Student: The target is a DUF1795 domain-containing protein from Oscillospiraceae.

Target sequence: MIGGNYMLQFAGGRFSAHGVSFTMPDGFYLHDEMFHPFALCCLSPNQRVYITVEIAPDGREVLSGLQALFEENPSLHPASVVRPITVNATRGYDVLYDCNNISYYQARLRFAGGQIVTCIAQCEQQSGMDLRENTAVQALLHTIRAE

Starting nanobody sequence: QVQLQESGGGLVMTGGSLRLSCAVSGRTSSPKLMAWFRQAPGKEREFVSGMWWDDGSTYSADSVKDRFTISRDKTKNTVYLQMNSLKPEDTAVYYCAASVIDSRALLRHDRFFDYWGQGTQVTVSS

Predicted structure:
């Protein structure tokens, strides 16, 4: 049961919810129809990079939430430490990890209003791509802002 | 690791019903997404129905959304697929799949699921 007021709003080229907005990277396409509250998945034209963004109105502390992810899911193999980041004066944490030949990058940002934005990028592990330094991932991250 | 075991498949007449079960076990597994996929002979595996484990939200393919219902029993760590008004085109091996990624976006492609069961055969005869 997907629909109603659970979807991101789209206006002026930006997706938004809960007073936070972002844009899809240039050239990316939406993956199927939008179907989960306040989240979307988009992919690169060659379908090698997938980026999922969720805007939640609140959530648990970002660092402990990321650390719990690995404690609760031993199939996820950290490929970096969980490190602090700052994007446009918004603080958060990020991490690289692997599972089943897929490489993942996850960033979580906490806004002053309590909102948590979760950005997860993924690609085939054997591509050797550094998702943390991926141009489209970084471009998307730097569009995330409070409205 | 997450382990998935399907059961409940079988032979049924057109218009009949079946309920598939998927027992979820594993050392410290707490899947975030659960889904059913199916693969008919000579065809690619396709998405049937999925759910977010924590809040129970669900999503189904258009071809089955008014006939199939995914559900769960958290105390038994089991996911179900209730299949009603079955048609011959529903004949397939049905697979349970799980993802442990902490994301709320529903993804319908099999590449986003980390764990798979062995499959259970459903045959719908005329």
């Amino acid at each position: 049961m997907i629909g109603g007021n659970y979807m991101l709003q789209f206006a002026g080229g930006r997706f938004s919810a809960h007073g936070v907005s972002f844009t899809m990277p240039d050239g990316f396409y939406l993956h199927d129809e939008m179907f989960h509250p306040f989240a979307l998945c988009c992919l690169s034209p060659n379908q090698r990079v997938y980026i999922t963004v969720e805007i939640a109105p609140d959530g648990r502390e970002v660092l402990s939430g990321l650390q719990a992810l690995f404690e609760e899911n031993p199939s996820l193999h950290p490929a970096s430490v969980v490190r602090p980041i700052t994007v446009n004066a918004t603080r958060g944490y990020d991490v690289l990890y692997d599972c089943n030949n897929i490489s993942y990058y996850q960033a979580r940002l906490r806004f002053a209003g309590g909102q948590i934005v979760t950005c997860i990028a993924q690609c085939e592990q054997q591509s050797g791509m550094d998702l943390r330094e991926n141009t489209a991932v970084q471009a998307l991250l730097h569009t995330i802002r409070a409205e | 690791q997450v382990q998935l075991q399907e059961s409940g498949g079988g032979l049924v007449m057109t218009g009949g019903s079946l309920r598939l079960s998927c027992a979820v076990s594993g050392r410290t597994s707490s899947p975030k997404l659960m889904a059913w996929f199916r693969q008919a002979p000579g065809k690619e595996r396709e998405f049937v129905s999925g759910m977010w484990w924590d809040d129970g939200s669900t999503y189904s393919a258009d071809s089955v959304k008014d006939r199939f219902t995914i559900s769960r029993d958290k105390t038994k760590n089991t996911v179900y697929l209730q299949m009603n008004s079955l048609k011959p085109e529903d004949t397939a091996v049905y697979y349970c799949a799980a993802s442990v990624i902490d994301s709320r976006a529903l993804l319908r492609h099999d590449r986003f699921f980390d764990y798979w069961g062995q499959g259970t055969q459903v045959t719908v005869s005329s």

Tutor: All structures and outcomes here are computed predictions, untested by experiment.

Student: What happens with the binder swaps D55→G in CDR2 and V100→S in CDR3?

Tutor: The starting design has no reliable placement on the target, so the old residues' contacts are unknown. The variant ranks worse. It cannot be placed reliably either, leaving the drop unexplained. The starting design remains the template, the best design so far, on which each variant is built.

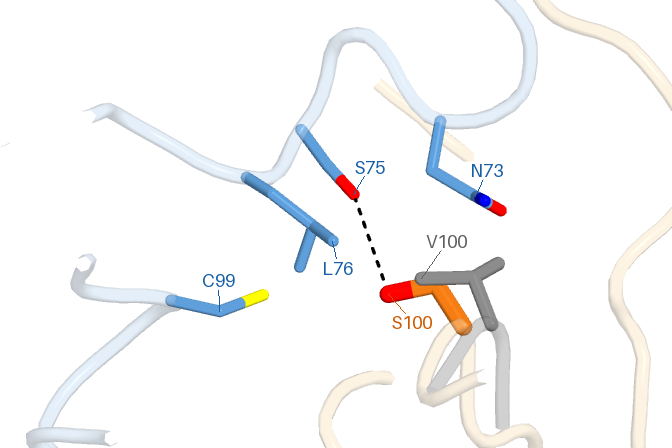
Binder swap V100→S, with the old side chain in gray, the new one in orange, and target residues N73, S75, L76 and C99 in blue. Each close-up shows one of several predicted models, with close polar atoms joined by dashes; the description keeps to bonds found in a majority of the models.

Student: And A105→L with F112→P, both in CDR3?

Tutor: The pair is disfavored by the calculation. Leucine adds bulk and proline restricts the backbone, but without a trustworthy pose neither can be blamed.

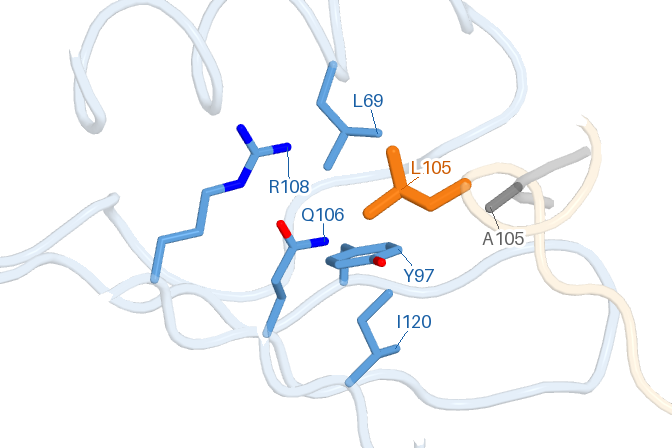
A105→L, with the old binder laid onto the new pose, near target L69, Y97 and I120.

Student: What about I101→L alone, in the same loop?

Tutor: It is predicted to diminish binding. Only the side chain's branching changes, so shape may matter here, though the binder's position stays uncertain.

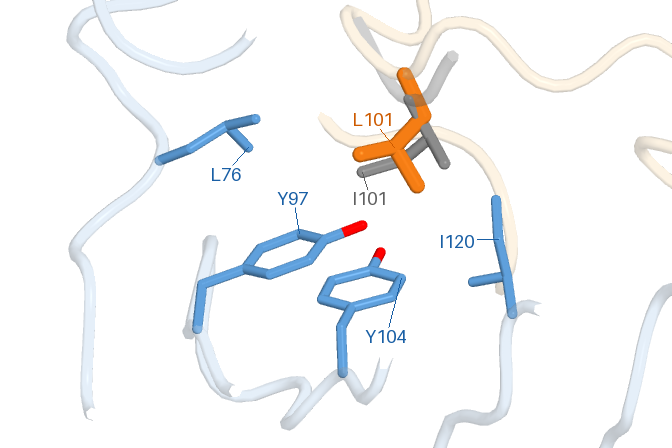
I101→L beside target L76, Y97, Y104 and I120.

Student: How does F112→L fare?

Tutor: It ranks worse. An aromatic ring gives way to a smaller aliphatic group, but there are no dependable contacts to explain the result.

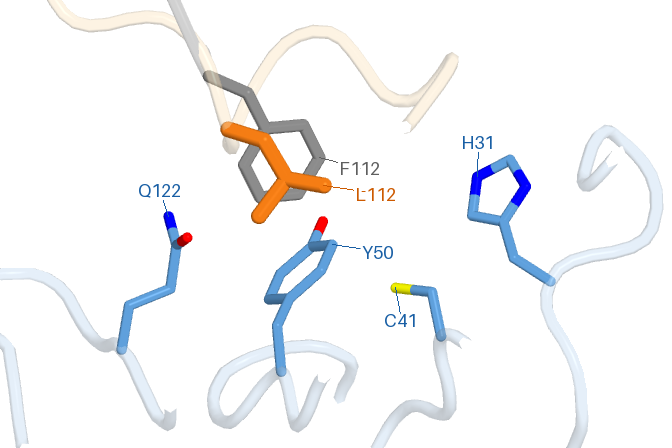
F112→L with target H31, C41, Y50 and Q122.

Student: And S103→N, also in CDR3?

Tutor: This swap is predicted to boost binding, and the variant becomes the template. The binder now has a credible pose, with its N103 hydrogen bonding to target T52 and Q122 and resting against T52 and I120. The amide probably reaches polar groups on these strands that the shorter serine cannot.

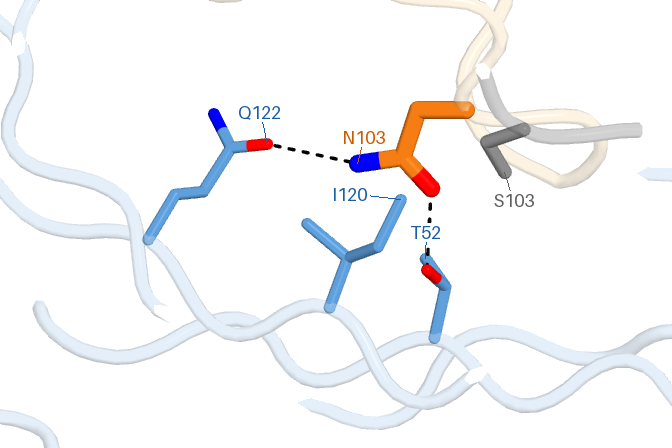
S103→N with target T52, I120 and Q122.

Student: What do S29→Y in CDR1 and V100→I do together?

Tutor: In the template, S29 grazes target E72 and N73, while V100 sits against target N73 and L76. The modelled interaction gets weaker, and the pose becomes uncertain. Either larger side chain might crowd this part of the target.

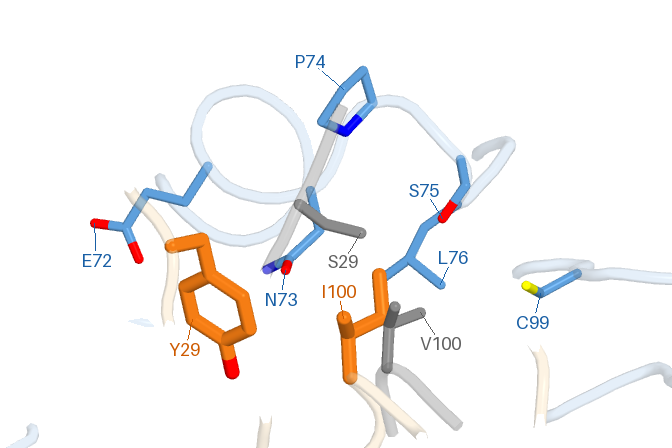
V100→I and S29→Y near target E72, N73 and L76.

Student: What about D55→P with L106→W?

Tutor: Binder D55 hydrogen bonds to target H36, and L106 in CDR3 lies against target M34, C41 and T52. By the model, this variant is less likely to bind. No convincing pose remains, perhaps because proline removes the hydrogen bond or tryptophan overfills leucine's space.

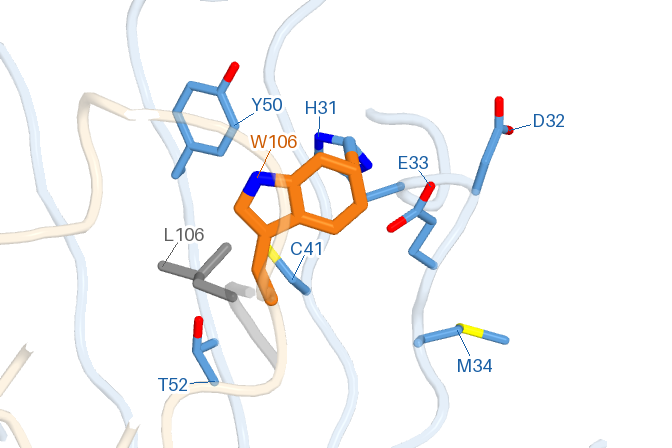
L106→W among target residues including M34, C41 and T52.

Student: Suppose the only swap is V100→N, at the valine touching target N73 and L76?

Tutor: That ranks far worse, and the binder loses its defined placement. Asparagine is near valine in size but polar, which suggests that a nonpolar contact with target L76 matters.

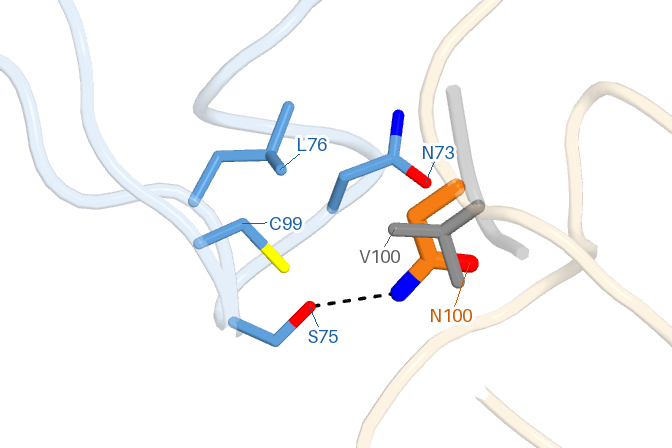
V100→N beside target N73, S75, L76 and C99.

Student: And S29→T, where the serine just brushes target E72 and N73?

Tutor: The ranking is essentially unchanged, so the template stays. T29 makes no lasting target contact, which may explain the indifference. Binder A105 and L106 also lose their packing against target T52, at no apparent net cost.

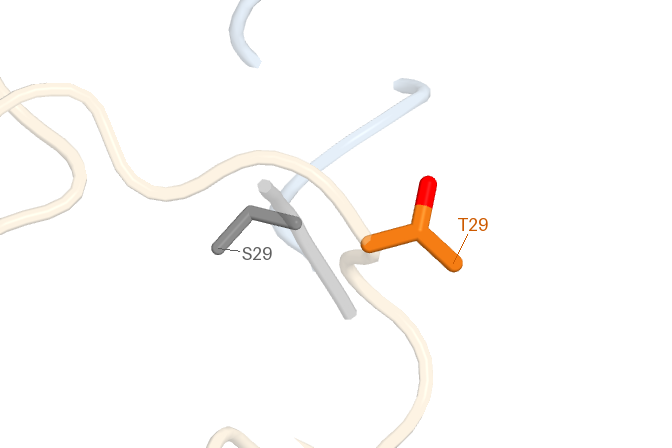
S29→T, with the old binder laid onto the new pose and no target residue close enough to draw.

Student: What if Y59→A accompanies V100→N?

Tutor: Y59 in CDR2 leans on target F35, and V100 on target N73 and L76. The calculation strongly disfavors the pair and gives no reliable pose. V100→N causes a large drop by itself, so this says little about Y59.

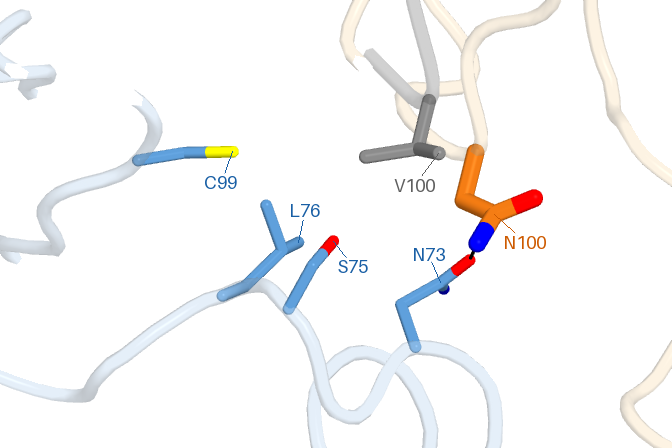
V100→N in this variant, near target N73, L76 and C99.

Student: How about N103→L with R108→E in CDR3?

Tutor: Binder N103 hydrogen bonds to target T52 and Q122, and binder R108 forms a salt bridge with target E33. The modelled interaction gets much weaker, with no settled pose. Leucine cannot make those hydrogen bonds, and glutamate would face a like charge, so either swap could be responsible.

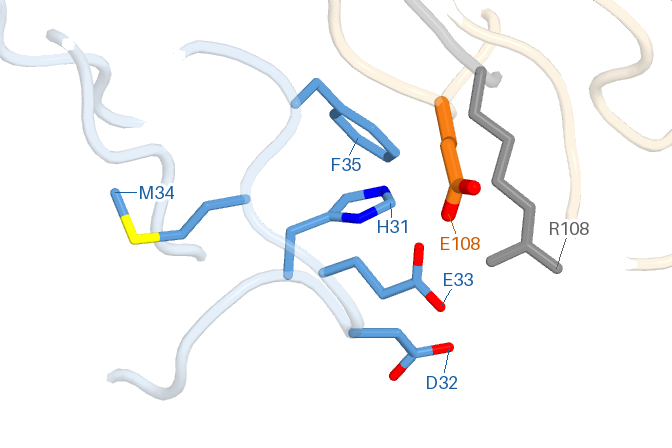
Binder R108→E near target D32, E33 and M34.

Student: And R108→K with F113→Y?

Tutor: Binder R108 pairs with target E33, whereas F113 has no consistent target contact. The variant ranks about the same and is not kept. K108 preserves the salt bridge and touches target F35, as binder W52 now does, while Y113 stays unengaged. Lysine seems an adequate substitute for arginine.

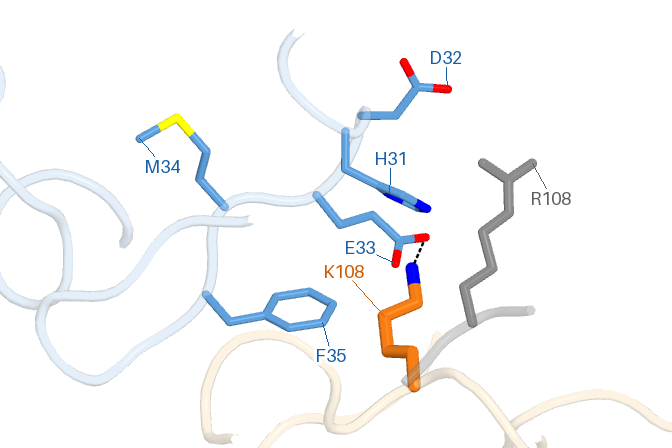
Binder R108→K near target E33, M34 and F35.

Student: What about R108→K with D114→M?

Tutor: Binder R108 again starts from its bridge to target E33. D114 in CDR3 touches target C99 and hydrogen bonds through its backbone to target N100. The calculation favors this variant, so both swaps join N103 in the template. M114 keeps those contacts and adds target L76, while K108 lies against target E33 and M34, trading the salt bridge for a hydrogen bond to the E33 backbone. Methionine's nonpolar reach is a plausible cause, but no variant isolates it.

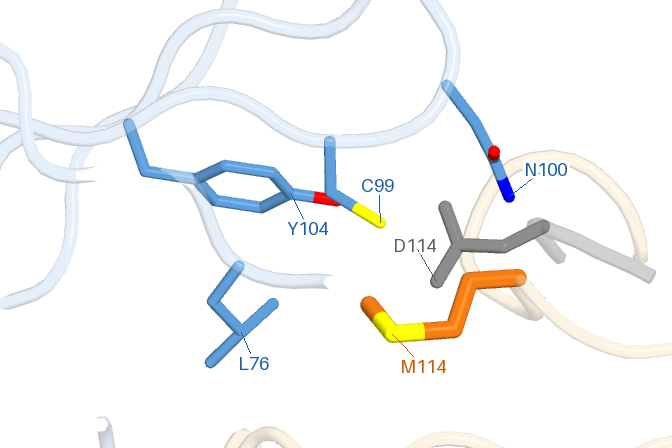
D114→M with target L76, C99, N100 and Y104.

Student: What comes of I101→G with H109→R?

Tutor: Binder I101 nestles among target L76, Y97 and Y104, while H109 only skims target H31. The swaps are predicted to diminish binding. G101 has no stable contact, and R109 hydrogen bonds to target Y50. Binder D102 and R111 gain salt bridges to target R108 and E124, respectively, and D102 leaves the like charge of target E54, but binder A105 loses target L40 and C41. The lost nonpolar packing may outweigh the polar gains.

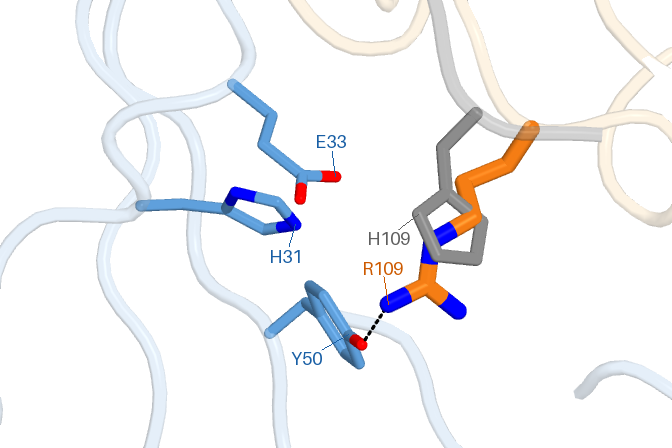
H109→R with target H31, E33 and Y50.

Student: And S29→D with Y59→N?

Tutor: In this template, S29 lightly touches target E72, and Y59 has no persistent contact. Predicted binding holds about level, and the template stays. D29 meets target N73 and hydrogen bonds to target S75, N59 touches target F35, and the backbone of binder S30 bonds to target N73. Burying polar groups costs them their water, which may offset these additions.

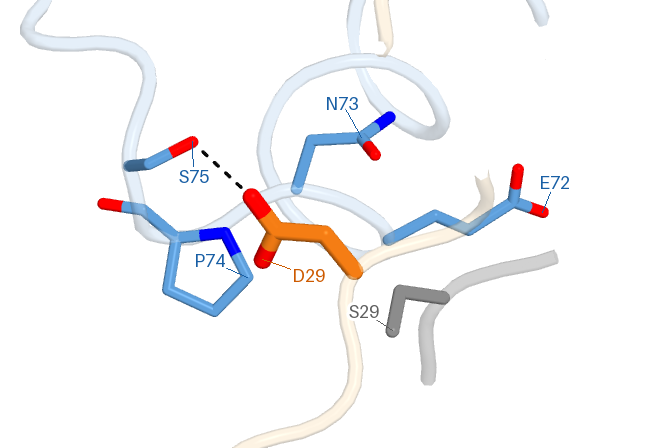
S29→D beside target E72, N73, P74 and S75.

Student: What does A105→R do?

Tutor: The alanine is tucked against the target's strand residues L40, C41 and T52. With arginine, the binder is far less likely to bind, by the model, and has no dependable pose. A long, charged side chain probably cannot fit where a methyl group sits.

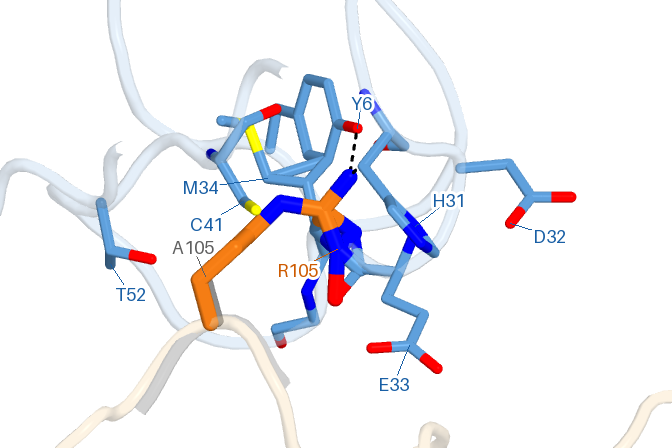
A105→R among target residues including E33, M34, C41 and T52.

Student: How about V100→F with N103→I?

Tutor: V100 contacts target N73 and L76, while N103 bonds to target T52 and Q122 and touches I120. The variant ranks far worse and cannot be placed with confidence. Phenylalanine may be too large, and isoleucine lacks the amide, but their effects cannot be separated.

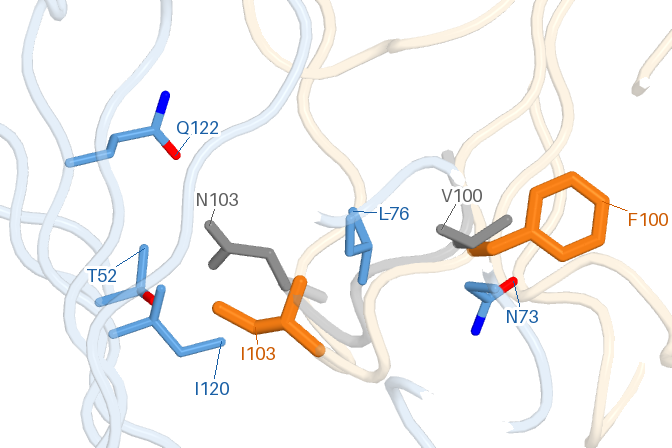
N103→I and V100→F, laid onto the earlier design's pose, with target T52, N73, L76, I120 and Q122.

Student: And H109→Y, at the CDR3 histidine that hardly reaches target H31?

Tutor: The modelled interaction gets much stronger, making this the template. Y109 presses against target H31 and D32, binder R111 gains a hydrogen bond to target H31, and A105 adds contact with target A39. Meanwhile, binder N103 loses its hydrogen bond to target T52 and its contact with I120, and M114 loses target L76. The larger ring probably covers this target loop better and shifts how CDR3 sits.

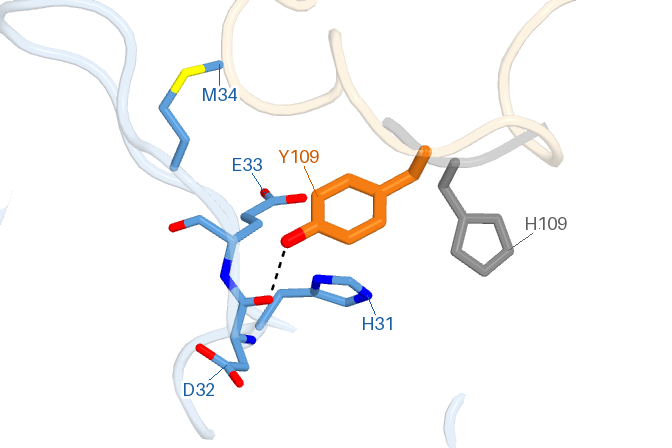
H109→Y with target H31, D32, E33 and M34.

Student: Which design is best overall?

Tutor: The one carrying S103→N, R108→K, H109→Y and D114→M. It ranks far better than the start, and its predicted interface is moderately confident.

Final sequence: QVQLQESGGGLVMTGGSLRLSCAVSGRTSSPKLMAWFRQAPGKEREFVSGMWWDDGSTYSADSVKDRFTISRDKTKNTVYLQMNSLKPEDTAVYYCAASVIDNRALLKYDRFFMYWGQGTQVTVSS

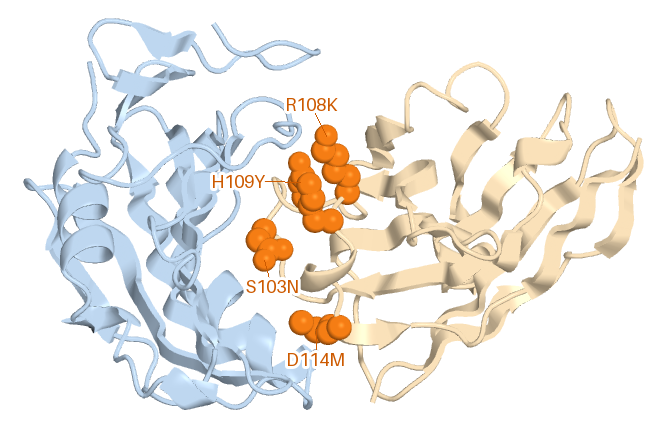
The final complex, with the target in pale blue, the binder in pale orange, and side chains that differ from the start as orange spheres.

Student: So what does this target want from a binder?

Tutor: The predictions favor an interface carried mainly by CDR3. The clearest gains come from asparagine at binder position 103, hydrogen bonding to target Q122, and tyrosine at 109, covering target H31 and D32.

Around them, the model favors nonpolar side chains of fitting size: valine at 100 against target N73 and L76, isoleucine at 101 among target L76, Y97 and Y104, alanine at 105 and leucine at 106 against target C41, and phenylalanine at 112 on target Y50 and Q122. Lysine at 108 and methionine at 114 improve the ranking as a pair. Binder R104 forms a salt bridge with target E54, though no swap tests it.

The predictions argue against polar or larger residues at binder position 100, bulk at 105, and leucine at 101 or 112. Less directly, since the swaps come in pairs, they disfavor glycine at 101, a nonpolar 103, tryptophan at 106 and an acidic 108. Extra polar contacts at 29 and 59 bring no clear predicted gain.